User: What is the target?

Advisor: It is a bacterial DUF3253 domain-containing protein, possibly just one domain of it. The site lies mainly on a helix near the N-terminus and the loop that follows, with additional residues from the middle and end of the chain.

User: Here are the sequences, numbered sequentially along each chain.

Target: MTVAARETALALLASRSPDATVCPSEVARAIAPKEAWRDAMPLVHAAIDGLVEEGQVRLSWKGRPLAVRDGPYRIGRATPPS

Starting antibody Fv: VH: QVQLQESGPGLVAPSQSLSITCTVSGFSLTYLGVNWVRQPPGKGLEWLGMIKIEGDTSYNSALKSRLSISKDNSKSQVFLKMNSLHTDDTARYYCARVGAGGFDYWGQGTTLTVSS VL: DIVLTQSPASLSASVGETVTITCRASGNINNNLAWYQQKQGKSPQLLVYYASTLADGVPSRFSGSGSGTQYSLKINSLQPDDFGSYYCQHGWGGPSTFGGGTKLEIK

Co-folded model of the target and the binder:
């Protein structure tokens, strides 16, 4: 499940424009059953924390970068494609 | 589960246009983008372009003037058009889904022959 | 535009050997590099992404490495099923390009 959340987040980002962001609930809804996607949220958060540590994604809220995940966030690309 | 399947004309005369359809299942075009790649006989892979979920496209810069990619989300179809065909455009044409860091699912491809 | 140069263009090796295929980028690509295997008559299959992360279901005898402009795919303990062509790719999430390919033949 953590691998699925990680890969799904990266695939969703690659499917959008370089400046676009992804909501963590979009990742959860993509990997979990429709009626249980909220149960996947802790796993999604852990997977995103790993991607941040690896430098593959950045976090923001309302267009502003976040140094620490505390509260709501959006997931963005760390390095735009050339 | 995840499937992509290309469908095209097979044989086309030079100077005419190519139209190929990629039909997808097991995922939604509202969530994941699709790429087009071709491979001439005995040669390597060449990226042609992609379409993103919002409809934005990007193209191989050498071919951009001849290419157009579009989609119909409700039909689960992505379309590739290429104008002003040459015999050098003879190739197997693939559609492939965007995945993490690469293209994780590919169609079987469809062969286009450009010949008089 | 980034150009990817693969080497060697072809190689032959025996079952049980270890082989290494290289991919050099014309500029820094920050690990935005994938590797694919294509068996004759088949579609390409993703092996590695982000330079060193194995795709799901890929045997651990495959490994990717490198950074900056220099990247490698290593196949340990070569199996008969490993013959075919290998391609590197840059540009995940945007305009993309492939290397010229490496044909691996089993002796």
């Amino acid at each position: 499940m953590t691998v699925a959340a990680r890969e799904t987040a990266l695939a969703l980002l690659a499917s959008r424009s370089p400046d676009a962001t992804v909501c963590p609930s979009e990742v959860a809804r993509a990997i979990a059953p429709k009626e249980a996607w909220r149960d996947a949220m802790p796993l999604v958060h852990a997977a995103i924390d790993g991607l941040v540590e690896e430098g593959q994604v950045r976090l923001s809220w309302k267009g502003r970068p976040l140094a620490v995940r505390d509260g709501p966030y959006r997931i963005g690309r760390a390095t735009p494609p050339s | 589960q995840v499937q992509l399947q290309e469908s095209g004309p097979g044989l086309v005369a030079p100077s005419q246009s190519l139209s190929i359809t990629c039909t997808v299942s097991g995922f939604s075009l509202t969530y994941l983008g699709v790429n087009w790649v071709r491979q001439p006989p005995g040669k390597g892979l060449e990226w042609l372009g992609m379409i993103k979920i919002e409809g934005d496209t990007s193209y191989n810069s050498a071919l951009k003037s001849r290419l157009s990619i579009s989609k119909d989300n409700s039909k689960s179809q992505v379309f590739l058009k290429m104008n002003s065909l040459h015999t050098d455009d003879t190739a197997r044409y693939y559609c492939a889904r965007v995945g993490a860091g690469g293209f994780d699912y590919w169609g079987q491809g469809t062969t286009l022959t450009v010949s008089s | 535009d980034i150009v990817l140069t693969q080497s060697p263009a072809s190689l032959s090796a025996s079952v049980g050997e270890t082989v290494t295929i290289t991919c050099r980028a014309s500029g820094n690509i920050n690990n935005n590099l994938a590797w694919y295997q294509q068996k004759q008559g088949k579609s390409p299959q993703l092996l590695v992404y982000y330079a060193s992360t194995l795709a799901d279901g890929v045997p651990s005898r495959f490994s990717g490495s490198g950074s900056g402009t220099q990247y490698s795919l290593k196949i340990n303990s070569l199996q008969p099923d490993d013959f075919g062509s290998y391609y590197c790719q840059h540009g995940w999430g945007g305009p993309s390009t492939f290397g010229g390919g490496t044909k691996l033949e089993i002796k």

How should I read the results?

Advisor: All structures and binding effects here are model predictions, not experimental findings. Each design is compared with the working design, the best one so far.

User: What does VH Tyr31Asp + VH Asp56Ser + VL Gly94Met do?

Advisor: Predicted binding is far weaker, and the model cannot place the antibody reliably. Beforehand, VH Tyr31 rests against target Leu12, VH Asp56 grazes target Ser17, and VL Gly94 has no lasting contact. A charged aspartate may be a poor neighbor for leucine, but the replacements cannot be judged separately.

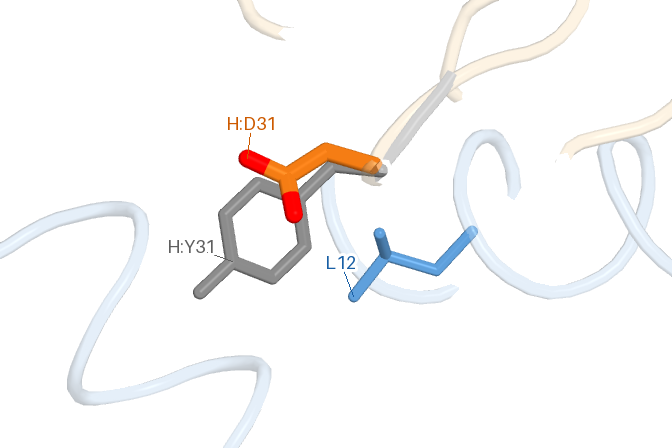
VH Tyr31Asp near target Leu12, overlaid on the earlier pose, with the old side chain gray, the new one orange and the target blue. Here and below, any dashes link polar atoms that lie close in one sampled model; the text follows the consensus of the predictions, so the two can differ.

User: And VH Gly33Tyr?

Advisor: It comes out far behind in the prediction, with no dependable pose. VH Gly33, in CDR-H1, hydrogen-bonds to target Ser15 through its backbone. Such a close approach probably leaves no room for a ring.

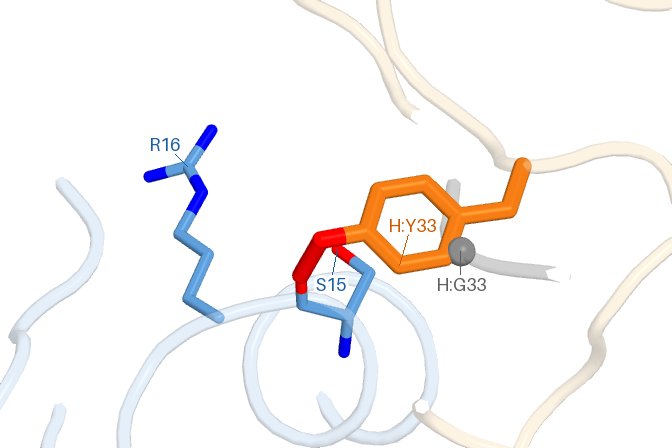
VH Gly33Tyr with target Ser15 and Arg16.

User: What about VL Asn32Tyr?

Advisor: The modelled interface improves, so this becomes the working design. The CDR-L1 asparagine has no consistent contact, whereas the longer tyrosine just reaches target Gln56. VL Trp92 also gains packing against target Leu13 and Arg77, so part of the benefit may be indirect.

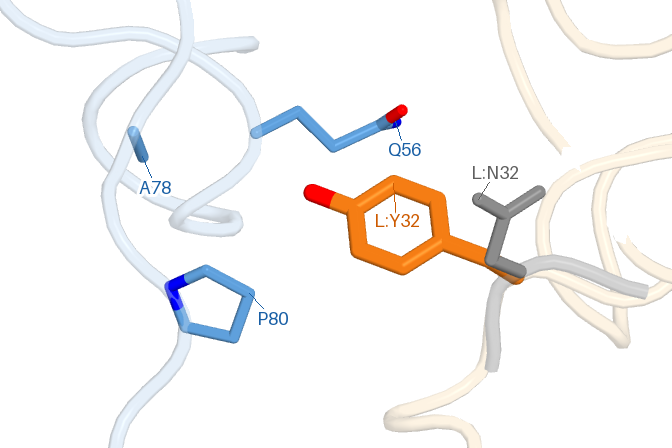
VL Asn32Tyr with target Gln56, Ala78 and Pro80.

User: How does VL Tyr32Phe compare?

Advisor: It is predicted to bind worse, and tyrosine stays. The light contact with target Gln56 disappears, although the VL Gly93 backbone gains a hydrogen bond to target Arg77. Phenylalanine lacks only the hydroxyl, which suggests that this polar tip helps.

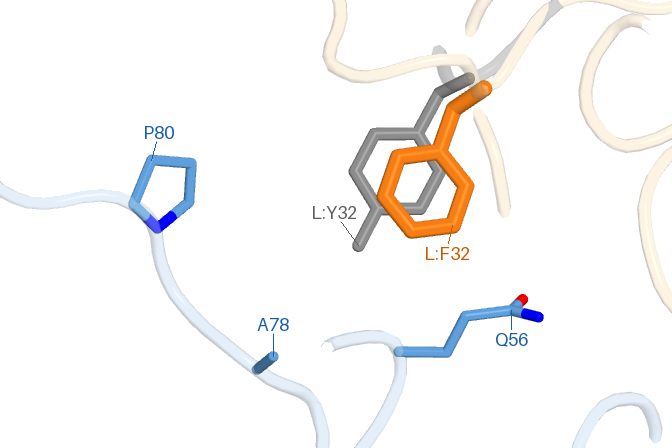
VL Tyr32Phe with target Gln56, Ala78 and Pro80.

User: What happens with VH Tyr31Trp + VH Gly33Lys + VH Ile53Val?

Advisor: The modelled interface deteriorates sharply, leaving no trustworthy placement. In the working design, VH Tyr31 meets target Leu12, while VH Gly33 and Ile53 both bond to target Ser15 through their backbones. Ile53 also packs against target Ser15 and Arg16. Crowding by lysine would fit the earlier tyrosine result at VH 33, but this design does not isolate it.

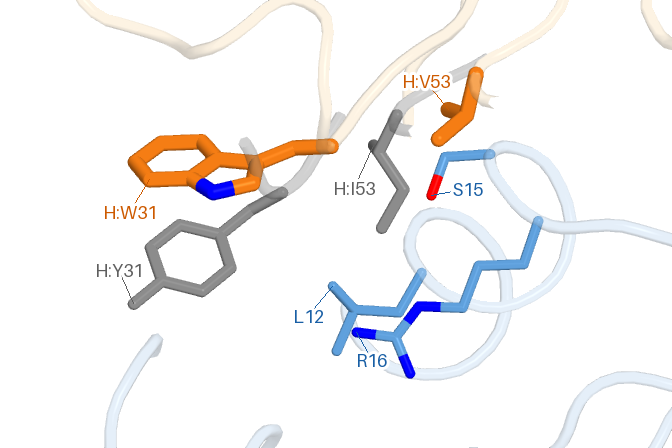
VH Ile53Val and VH Tyr31Trp with target Leu12, Ser15 and Arg16.

User: What about VL Gly93Ala?

Advisor: Predicted binding is much weaker, and the pose becomes uncertain. This CDR-L3 glycine only brushes target Ala14 and Arg77, which hardly explains so large an effect. The loop may need a backbone shape that glycine adopts easily, or lack space for a methyl group.

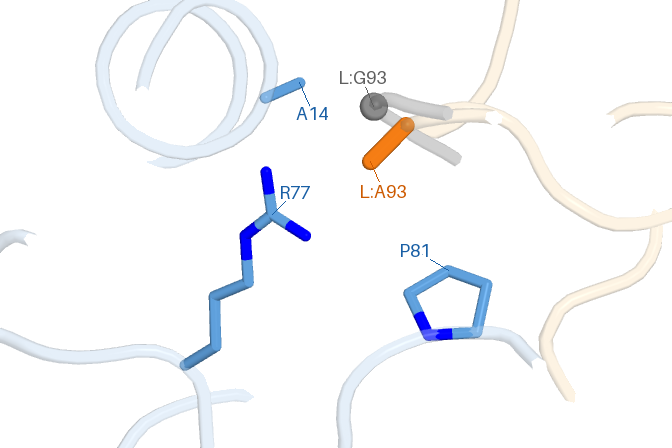
VL Gly93Ala with target Ala14, Arg77 and Pro81.

User: And VL Tyr32Met?

Advisor: This design falls far behind in the prediction, without a reliable pose. Methionine offers neither the ring nor the hydroxyl of the tyrosine that reaches target Gln56. Alongside asparagine and phenylalanine, it suggests that the position favors both features together, though that faint contact cannot explain the size of the drop.

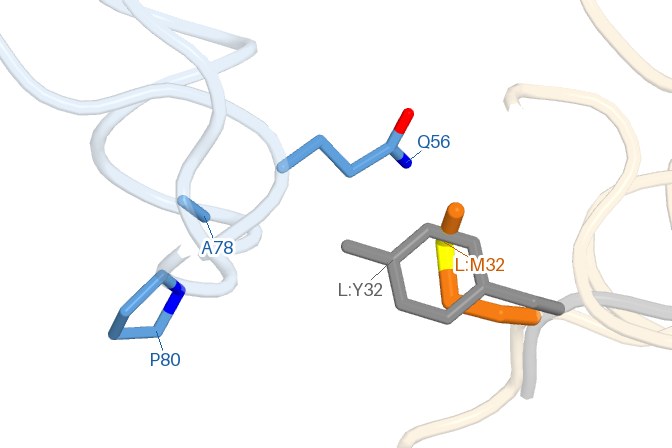
VL Tyr32Met with target Gln56, Ala78 and Pro80.

User: What does VL Tyr49Ser do?

Advisor: It is predicted to bind far worse, and no convincing pose emerges. Although it is a framework residue, VL Tyr49 hydrogen-bonds to target Arg6 and Glu7 and lies against Glu7. Serine keeps a hydroxyl but is probably too short to deliver it to the helix.

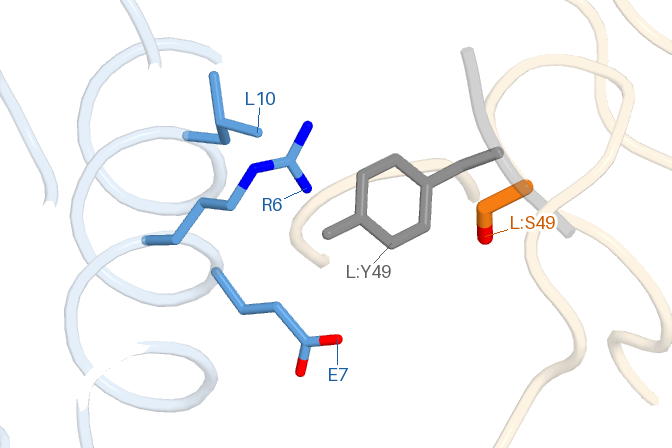
VL Tyr49Ser with target Arg6, Glu7 and Leu10.

User: How about VH Tyr31Trp + VH Val98Leu + VL Thr53Gln?

Advisor: The modelled interface deteriorates greatly. VH Trp31 keeps the contact with target Leu12 and adds Ala30, VH Leu98 sits against target Ala14 as valine does, and VL Gln53 turns a glancing contact with target Arg6 into a hydrogen bond. However, VH Ile53 loses its packing on target Ser15. The larger side chains may shift the fit, but the contacts leave the scale of the loss unexplained.

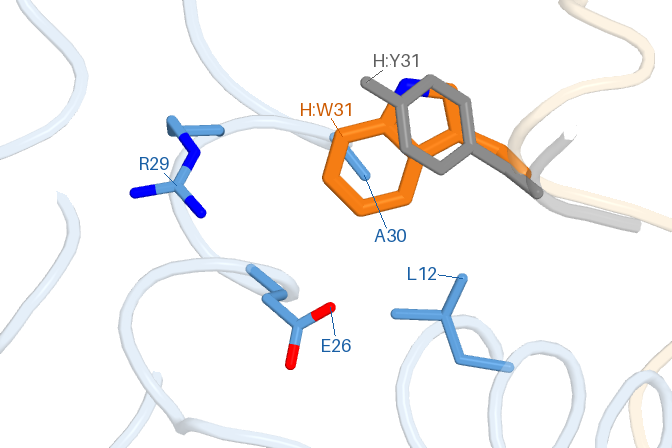
VH Tyr31Trp with target Leu12, Glu26, Arg29 and Ala30.

User: And VH Tyr31Asn + VH Lys52Tyr + VL Thr53Asn?

Advisor: Predicted binding is stronger, and all three replacements enter the working design. VH Lys52, in CDR-H2, packs against target Ser15 and Arg16 and bonds to the Arg16 backbone, but sits near the like charge of target Arg77. Tyrosine gives up that bond, removes the charge and extends the packing to target Ser17 and Pro18.

VH Asn31 only skims target Leu12 and Ser15, VH Leu32 loses contact with Leu12, and VL Asn53 grazes target Arg6 as threonine does. Less repulsion and broader packing at VH 52 are a plausible explanation, though no design tests that replacement alone.

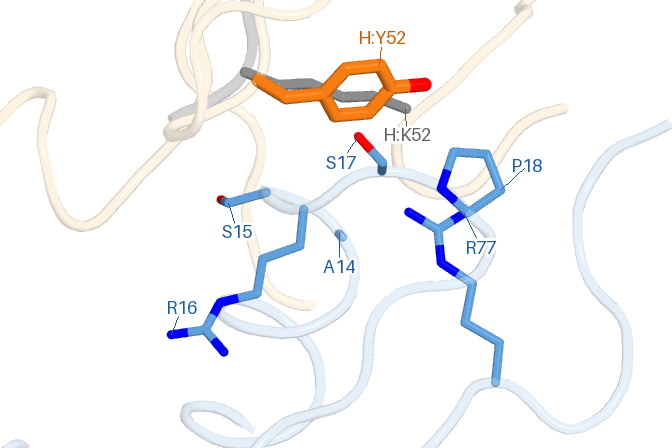
VH Lys52Tyr with target Ala14, Ser15, Arg16, Ser17, Pro18 and Arg77.

User: What comes of VH Gly33Ser + VH Tyr52His + VH Ala100Tyr?

Advisor: It comes out far behind in the prediction, with no settled pose. The replacements alter the glycine bonded to target Ser15, the ring covering target Ser15 through Pro18, and the CDR-H3 alanine tucked against target Glu7 and Leu10. Added bulk at either small residue could obstruct the helix, and histidine might cover the loop less well.

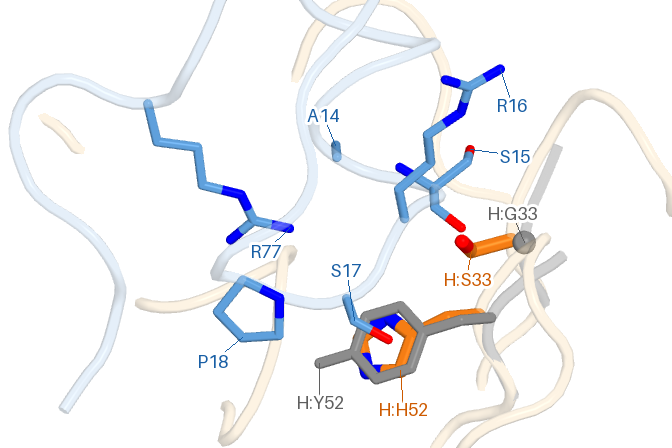
VH Tyr52His and VH Gly33Ser overlaid on the earlier pose, with target Ala14 through Pro18 and Arg77.

User: What about VH Leu32Gln?

Advisor: Predicted binding is weaker, so leucine stays. It packs against target Ala11, whereas glutamine makes only marginal contact with Ala11 and Ser15. Alanine's methyl group probably suits a hydrophobic partner better than a polar amide.

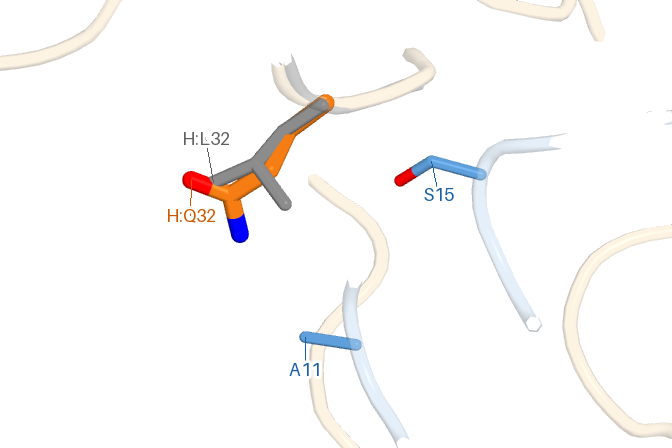
VH Leu32Gln with target Ala11 and Ser15.

User: And VL Ser96Leu?

Advisor: Predicted binding is essentially unchanged, and the working design keeps serine. Neither side chain makes lasting contact with the target from this CDR-L3 position, so the extra hydrophobic surface apparently has nothing to offer it.

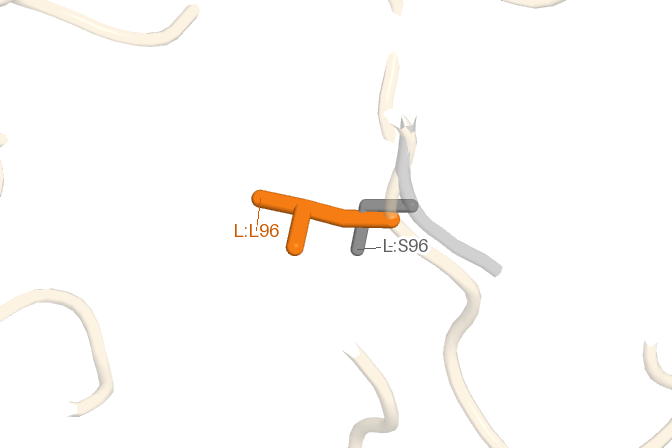
VL Ser96Leu, with no target residue close enough to draw.

User: How does VH Glu54Leu + VL Tyr32Glu + VL Pro95Ser fare?

Advisor: It is predicted to bind much worse. VH Glu54 lies against target Arg16 and bonds to the Ser17 backbone, and leucine keeps neither interaction. VL Tyr32, by now bonded to the target Gln56 backbone, gives way to a glutamate that merely brushes target Thr79. VL Ser95 loses proline's faint contact with target Pro81.

VL Trp92 also loses its packing and backbone bond with target Arg77, although VL Tyr50 gains contact with target Leu10. Losses on both chains probably contribute.

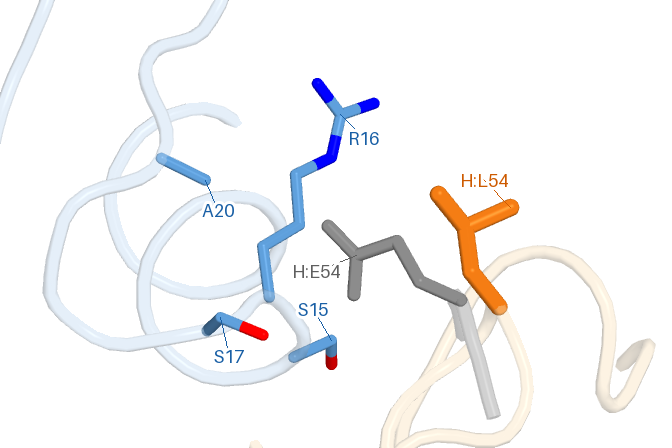
VH Glu54Leu with target Ser15, Arg16, Ser17 and Ala20.

User: What does VH Asp56Asn do?

Advisor: It comes out ahead in the prediction and becomes the working design. Both residues hydrogen-bond to target Ser17, so the contacts do not explain the gain. Possibly it helps to keep that bond while removing a negative charge near VH Glu54.

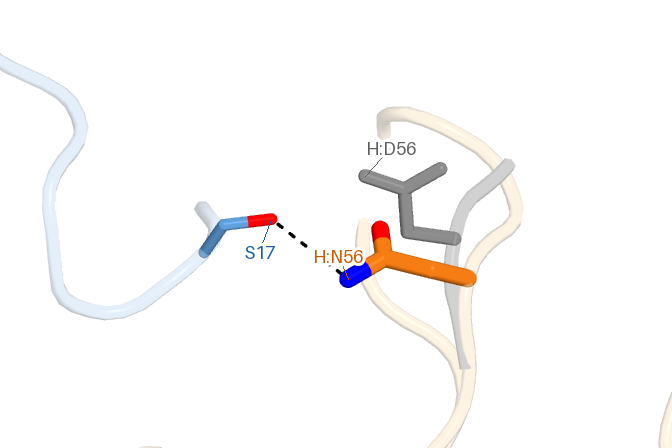
VH Asp56Asn with target Ser17.

User: And VH Ile53Leu + VH Glu54Asp + VH Asn56Asp?

Advisor: The modelled interface deteriorates heavily, so none is kept. VH Leu53 preserves isoleucine's contacts with target Ser15 and Arg16, and VH Val98 gains packing on Ser15. But the shorter VH Asp54 loses glutamate's packing on target Arg16 and its bonds to Ser17, and VH Asp56 also stops bonding to Ser17. The weakened hold on this loop is a likely cause, and the previous comparison already favors asparagine at VH 56.

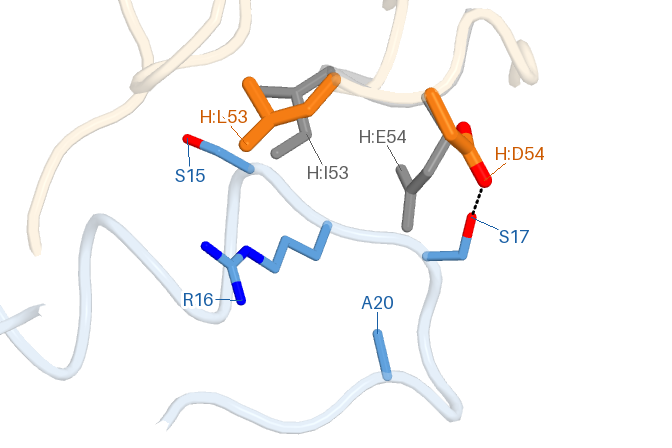
VH Ile53Leu and VH Glu54Asp with target Ser15, Arg16, Ser17 and Ala20.

User: Which design is best overall?

Advisor: The one carrying VH Tyr31Asn + VH Lys52Tyr + VH Asp56Asn + VL Asn32Tyr + VL Thr53Asn. It is predicted to bind far better than the start, and its modelled interface is confident.

Its sequence: VH: QVQLQESGPGLVAPSQSLSITCTVSGFSLTNLGVNWVRQPPGKGLEWLGMIYIEGNTSYNSALKSRLSISKDNSKSQVFLKMNSLHTDDTARYYCARVGAGGFDYWGQGTTLTVSS VL: DIVLTQSPASLSASVGETVTITCRASGNINNYLAWYQQKQGKSPQLLVYYASNLADGVPSRFSGSGSGTQYSLKINSLQPDDFGSYYCQHGWGGPSTFGGGTKLEIK

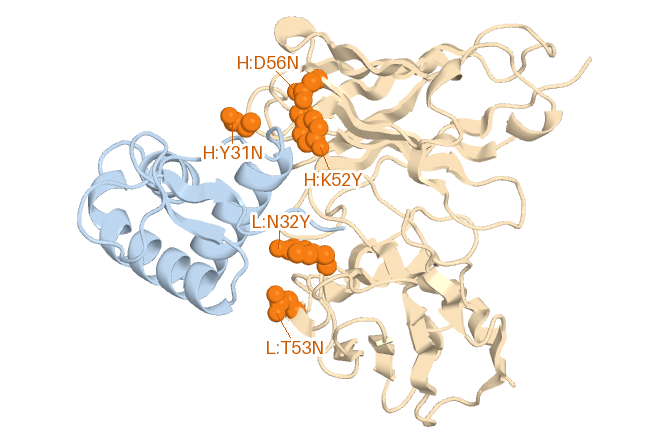
The whole final complex, with the target pale blue, the binder pale orange and side chains that differ from the start as orange spheres.

User: What does this target want from a binder?

Advisor: The predictions favor a close fit along the target helix. That means glycine at VH 33 beside Ser15, hydrophobic VH Leu32 and Val98 against Ala11 and Ala14, small VH Ala100 against Glu7 and Leu10, and VL Tyr49 reaching Glu7 with its ring and hydroxyl.

At target Ser15 through Ser17, they favor packing and hydrogen bonds from CDR-H2: an uncharged ring at VH 52, the backbone bond of Ile53, a long polar Glu54 and a neutral Asn56. The evidence for VH 52, 53, 54, 98 and 100 comes only from combined replacements.

On the light chain, Trp92 spreads over target Leu10, Leu13, Ala14 and Arg77, the Trp92 and Gly93 backbones bond to Arg77, and Tyr50 meets target Gln56. Tyrosine is the best residue tried at VL 32, although its own contact varies between models.

The predictions argue against adding side chains at VH 33 or VL 93, shortening VL Tyr49, placing a polar residue against target Ala11 and giving up the bonds to target Ser17. More tentatively, they disfavor positive charge near target Arg77.